Substitutions in a minibinder against Brucella suis HdeA

The target is the probable acid stress chaperone HdeA from Brucella suis biovar 1.

Target sequence: ESAKTHKTDMAKKKVSELTCEDFNGLEESFKPTVVGWVVGFNKKGKEEDAVIDVDGIETVTPAIIEACKQEPKASFWKKAEAELKKVF

Starting binder sequence: NEFTVKIYRDDTLEDVLEKLYFSFRERLEENKDEMKRLGMEKGRRKYYRLLRIFQRAYNKAVN

The two are predicted to dock like this:
């Protein structure tokens, strides 16, 4: 019950406001899409012209998952940015 | 291997799932016949893989 409602509730949450435990609780298929959003902002593209890098998404996603396990209460956005700098 | 989409800092997860899926699907549909005609097999495989990723995410979000 809570897991099903949890997925729906998180769909309405701003991606910038997700915690790491929110991110790690997402369906596995959601995670590349959310990571793609972060990658778009970190490729120095303008917000309205974000560039989505498919290979980059697949490369960094596992690293973000592991980093987020270490600090479940941390901001996903901040943690993901840190991992992107390490991988890219 | 890359595509462009408009994203904003205030986007919700639902917004991002919808934008990436529909924008990419529409772009792929516009170009699929041309890509076949031009023999762009590597690009087509990468696009279909990305489409499946976004489609699964969107379908689960609305289900």
């Amino acid at each position: 019950e809570s897991a099903k409602t949890h997925k729906t509730d998180m769909a309405k949450k701003k991606v910038s406001e997700l915690t790491c435990e929110d991110f790690n609780g997402l369906e596995e298929s959601f995670k590349p899409t959310v990571v793609g959003w972060v990658v778009g902002f970190n490729k120095k593209g303008k917000e309205e012209d974000a560039v989505i890098d498919v290979d980059g998404i697949e490369t960094v996603t596992p690293a973000i998952i592991e980093a987020c396990k270490q600090e479940p209460k941390a901001s996903f956005w901040k943690k993901a940015e840190a991992e992107l700098k390490k991988v890219f | 291997n890359e595509f462009t989409v408009k994203i904003y800092r205030d986007d919700t997860l639902e917004d991002v799932l919808e934008k990436l899926y529909f924008s990419f699907r529409e772009r792929l549909e516009e170009n699929k016949d041309e890509m076949k005609r031009l023999g762009m097999e590597k690009g087509r495989r990468k696009y279909y893989r990305l489409l499946r990723i976004f489609q699964r995410a969107y379908n689960k979000a609305v289900n």

All structures and binding effects here are computed rather than measured, and they may be mistaken.

The first step changes the binder by E2T/Y47Q/L50M, and predicted binding improves. The starting design cannot be placed reliably on the target, whereas this variant can. Binder T2 lies against target strand residues V51, I52 and D53, while M50, in the binder's second helix, meets target V54 and E58. Binder Q47 makes no lasting contact. Removing a negative charge beside target D53 may help, but the three effects cannot be separated. This variant becomes the parent, the design on which further substitutions are made.

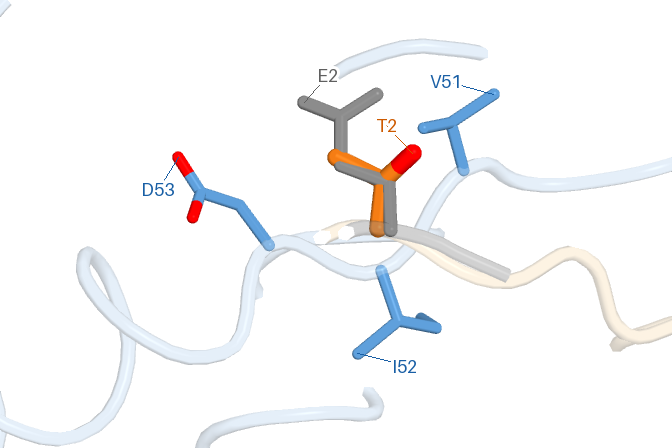
Binder E2T beside target V51, I52 and D53, with the old side chain gray, the new one orange and target residues blue. The close-ups each come from a single predicted structure, whose polar contacts are dashed; the description keeps to bonds found in a majority of the models.

With I7L, the binder likely ranks alongside the parent. Either isomer at this loop position rests on target W37, G40, F41 and A50, suggesting that the patch accepts both shapes. The backbone of binder Y8 gains a hydrogen bond to target W37, while binder D11 loses its own to that residue. The parent is kept.

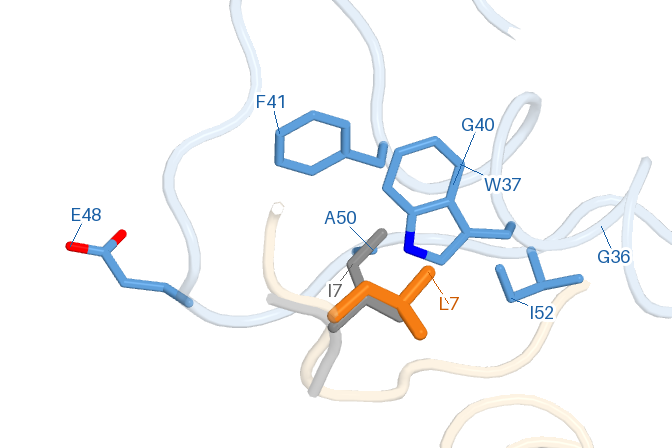
Binder I7L among target residues including W37, G40, F41 and A50.

For I7L/L17A, the predicted effect on binding is strongly favorable. In the binder's first helix, L17 presses against target F30 and T33, whereas A17 only grazes T33. Binder L7 stays on target W37 and G40, and binder L13 and I53 gain contacts with target V34 and S29, respectively. Since I7L alone is neutral, the gain points to L17A, at least alongside L7. A smaller side chain may let the neighboring helix surfaces settle onto the target. Both substitutions are carried forward.

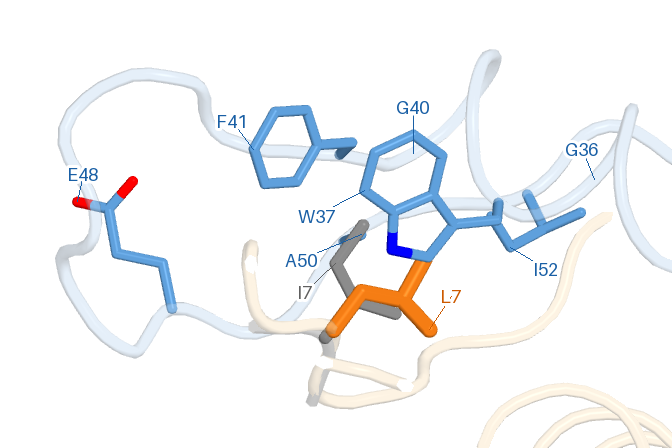
Binder I7L, shown with target G36, W37, G40, F41 and nearby residues.

The computed consequence of T2Y/T12W/V16W is greatly weakened binding. In the parent, binder T2 lies on the target strand, T12 on target K12, K13 and K14, and V16 on target T33 and W37. With large aromatics at all three sites, no dependable binding arrangement emerges. Crowding is a plausible cause, though no single site can be blamed. The parent stands.

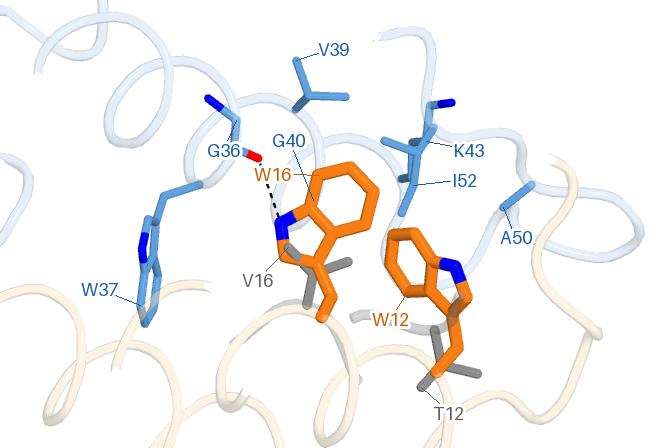
Binder V16W and T12W, with the old binder overlaid on the new pose, near target residues including W37, V39 and K43.

The D10G variant's modelled grip is no tighter or looser than the parent's. Binder loop residue D10 forms a salt bridge with target K14, which glycine hardly reaches. The bridge may be worth little, as is common for charge pairs exposed to water, or a new hydrogen bond from the backbone of binder A57 to target S29 may compensate. The parent is unchanged.

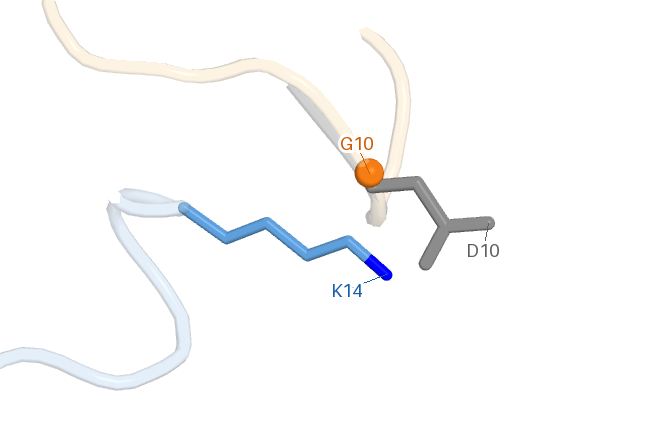
Binder D10G next to target K14.

Bearing G43E, the binder is predicted to bind slightly more strongly. Binder G43, in the second helix, has no persistent target contact, and E43 sits near target D55. Like charges should repel, so the contacts do not explain the gain. Glutamate favors a helix more than glycine does and may steady the binder itself. G43E joins the parent.

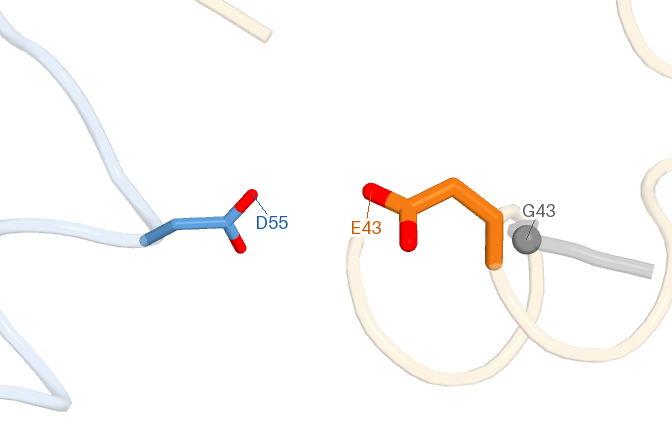
Binder G43E near target D55.

The next step introduces A17L/Q47D/I53R, and a large predicted impairment follows. Binder L17 returns to target F30 and T33, D47 just brushes target V54, and R53 keeps target P32 but lacks the isoleucine's contact with S29. Binder L13 also loses target L26 and V34, and binder E14 loses its salt bridge to target K12. This fits the idea that bulk at position 17 displaces the first helix, although either new charge could contribute. None of the three is kept.

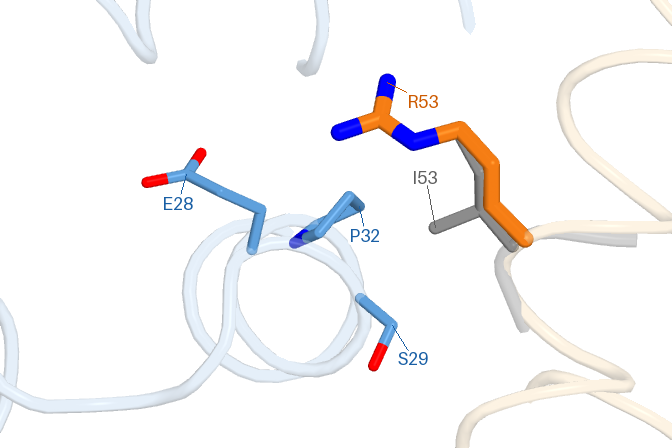
Binder I53R beside target E28, S29 and P32.

With K6F/E14Y/V16M, the binder is expected to rank far below the parent. Binder F6 lies against target K46 and E47. Binder Y14 keeps the backbone hydrogen bond to target A11 and reaches K7, but gives up the salt bridge to K12. Binder M16 adds target V15 and V34 to the valine's contacts. Meanwhile, binder T2 loses target I52, binder L7 loses target A50, and binder Y8 loses its hydrogen bond to target W37. The new packing seems to come at the expense of the existing fit, and the parent is retained.

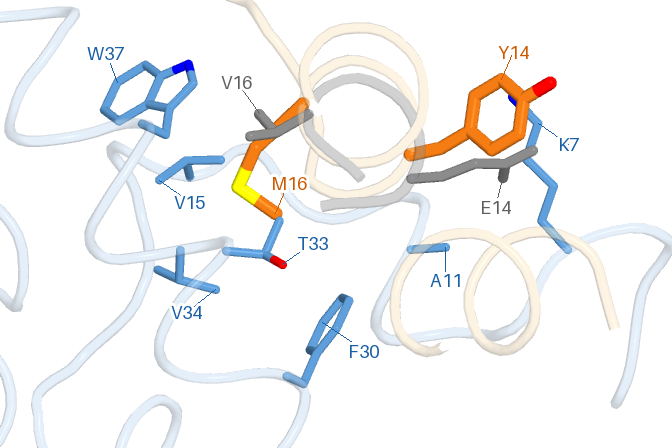
Binder V16M and E14Y with target residues including K7, A11, V15, T33 and W37.

The predicted effect of F3V/V16Y is strongly unfavorable. In the parent, binder F3 pairs backbone to backbone with target I52 and covers I52 and V54, while binder V16 sits against target T33 and W37. The variant has no reliable placement. Valine may cover too little of the strand, tyrosine may crowd the helix, or both. The parent stays.

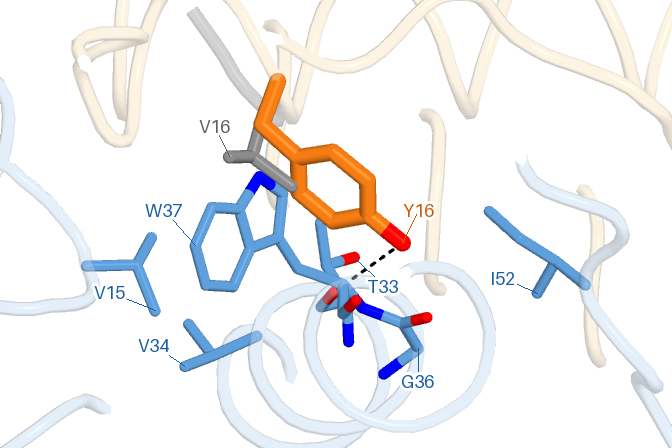
Binder V16Y among target residues including V15, T33, V34 and W37.

The consequence of L7I/R9E/A61I is weakened binding in the prediction. Binder I7 keeps target W37 and F41 but trades A50 for G40. Binder E9 stays on target F41 and adds a backbone hydrogen bond to S16, and binder I61 touches target A11 as well as F30. However, binder I53 and A57 both lose their packing against target S29, perhaps because the larger residue at 61 shifts the second helix. The charge reversal at 9 is another suspect, whereas the two isomers at 7 were equivalent earlier. The variant is set aside.

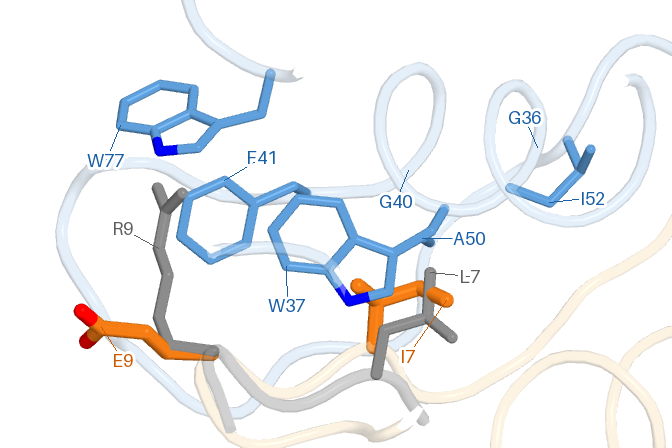
Binder L7I and R9E with target residues including W37, G40, F41 and W77.

The D10G/F24L variant's computed grip is tighter than the parent's. Binder G10 again only skims target K14, and L24, in the first helix, touches target V54 as the phenylalanine does. The added contacts are on the second helix, where binder Q47, M50 and F54 reach target V54, I57 and T33, respectively. D10G alone was neutral in an earlier parent, so F24L is the likelier cause, possibly by making room for that helix. Both substitutions pass into the parent.

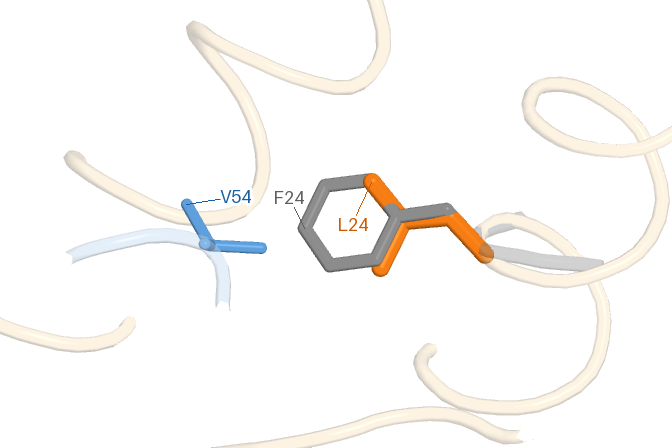
Binder F24L against target V54.

Bearing F3V/F54V, the binder is expected to bind far less strongly. The parent's F3 covers target I52 and V54, and its F54 rests on target T33. Without these rings, the complex cannot be modelled with confidence. Lost hydrophobic packing is a reasonable explanation, and valine also suits a helix poorly. Both variants containing F3V fare badly, but neither isolates it. The parent is kept.

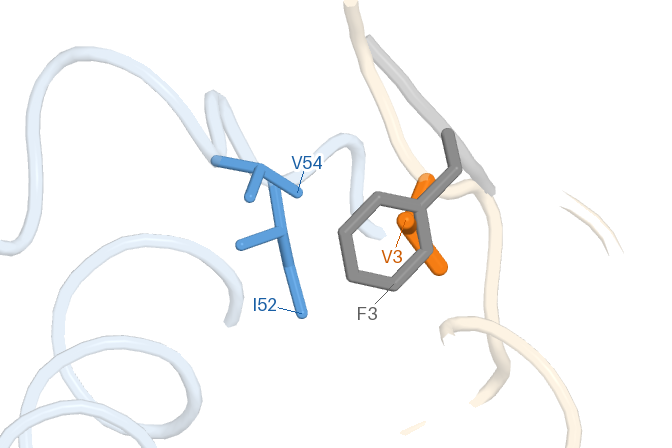
Binder F3V beside target I52 and V54.

Changing the binder by T12I/L13E severely impairs predicted binding. The parent's T12 lies along target K12 and K13. Its L13 nestles among target M10, A11, V15, L18, L26, F30 and V34, with backbone hydrogen bonds to target A11 and K13. The variant finds no convincing position on the target. The cost of burying a carboxylate in so hydrophobic a pocket is the likeliest reason, though T12I may add to it. Neither substitution is adopted.

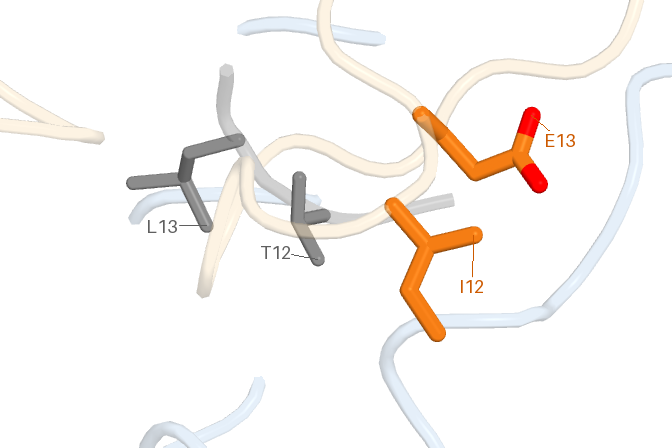
Binder L13E and T12I, with the old binder overlaid on the new pose and no target residue near enough to draw.

With L7F/Q47M, predicted binding is about level with the parent's. Binder F7 keeps target W37 and G40 and exchanges A50 for G36, while binder M47 lacks the glutamine's contact with target V54. The target's two glycines may leave room for varied hydrophobic shapes at position 7, and the contact at 47 appears dispensable. The parent remains in place.

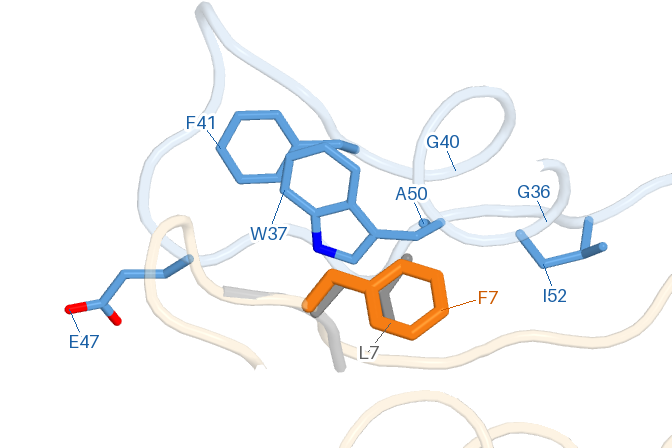
Binder L7F among target residues including G36, W37, G40 and A50.

For D11G/A57V, the computed effect on binding is highly unfavorable. The parent's D11 makes a backbone hydrogen bond with target V15, and its A57 sits against target S29 and F30 with a backbone hydrogen bond to S29. The variant yields no trustworthy complex. Glycine may loosen the loop leading into binder L13, and valine may be too bulky for the close approach at 57. Neither is carried forward.

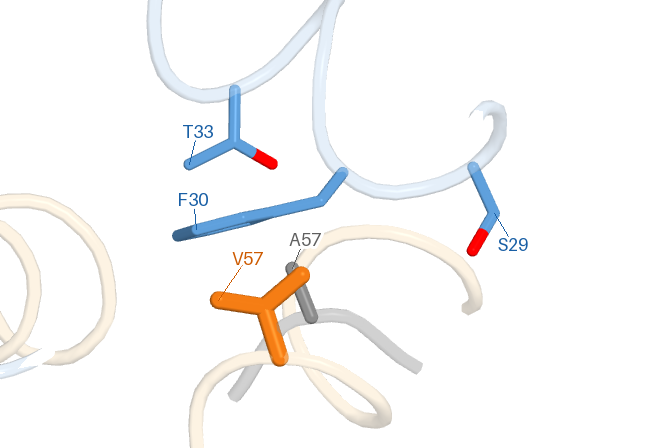
Binder A57V next to target S29, F30 and T33.

The best design in the series carries E2T/I7L/D10G/L17A/F24L/G43E/Y47Q/L50M. It has a confidently modelled interface and is predicted to bind far better than the starting design.

Final binder sequence: NTFTVKLYRGDTLEDVAEKLYFSLRERLEENKDEMKRLGMEKERRKQYRMLRIFQRAYNKAVN

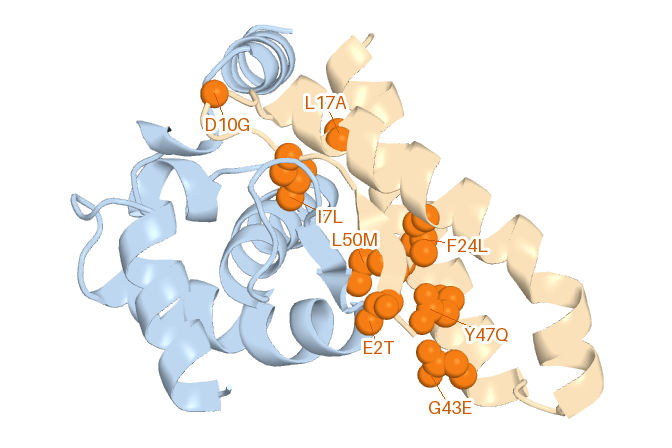
The whole final complex, with the target pale blue, the binder pale orange and side chains that differ from the start as orange spheres.

The predictions favor a binder that places a hydrophobic side chain, here L13, in the target pocket around V15, L18, F30 and V34, supported by backbone hydrogen bonds from binder positions 11, 13 and 14. They also favor a strand in which binder F3 and V5 pair with target I52 and A50, with threonine at 2 and the ring retained at 3. Binder position 7 accepts leucine, isoleucine or phenylalanine against target W37. Along the second helix, binder M50, I53, F54 and A57 supply nonpolar contacts. Binder K6, E14, K46 and R49 form salt bridges with target D49, K12, D55 and E58, respectively, though none is tested alone.

Facing target F30, T33 and V54, the predictions prefer modest side chains: valine at binder position 16, alanine at 17 and leucine at 24. They argue against a charge at 13, added bulk at 16, 17 or 57, and loss of the rings at 3 and 54, with the caution that most of this evidence comes from substitutions made together.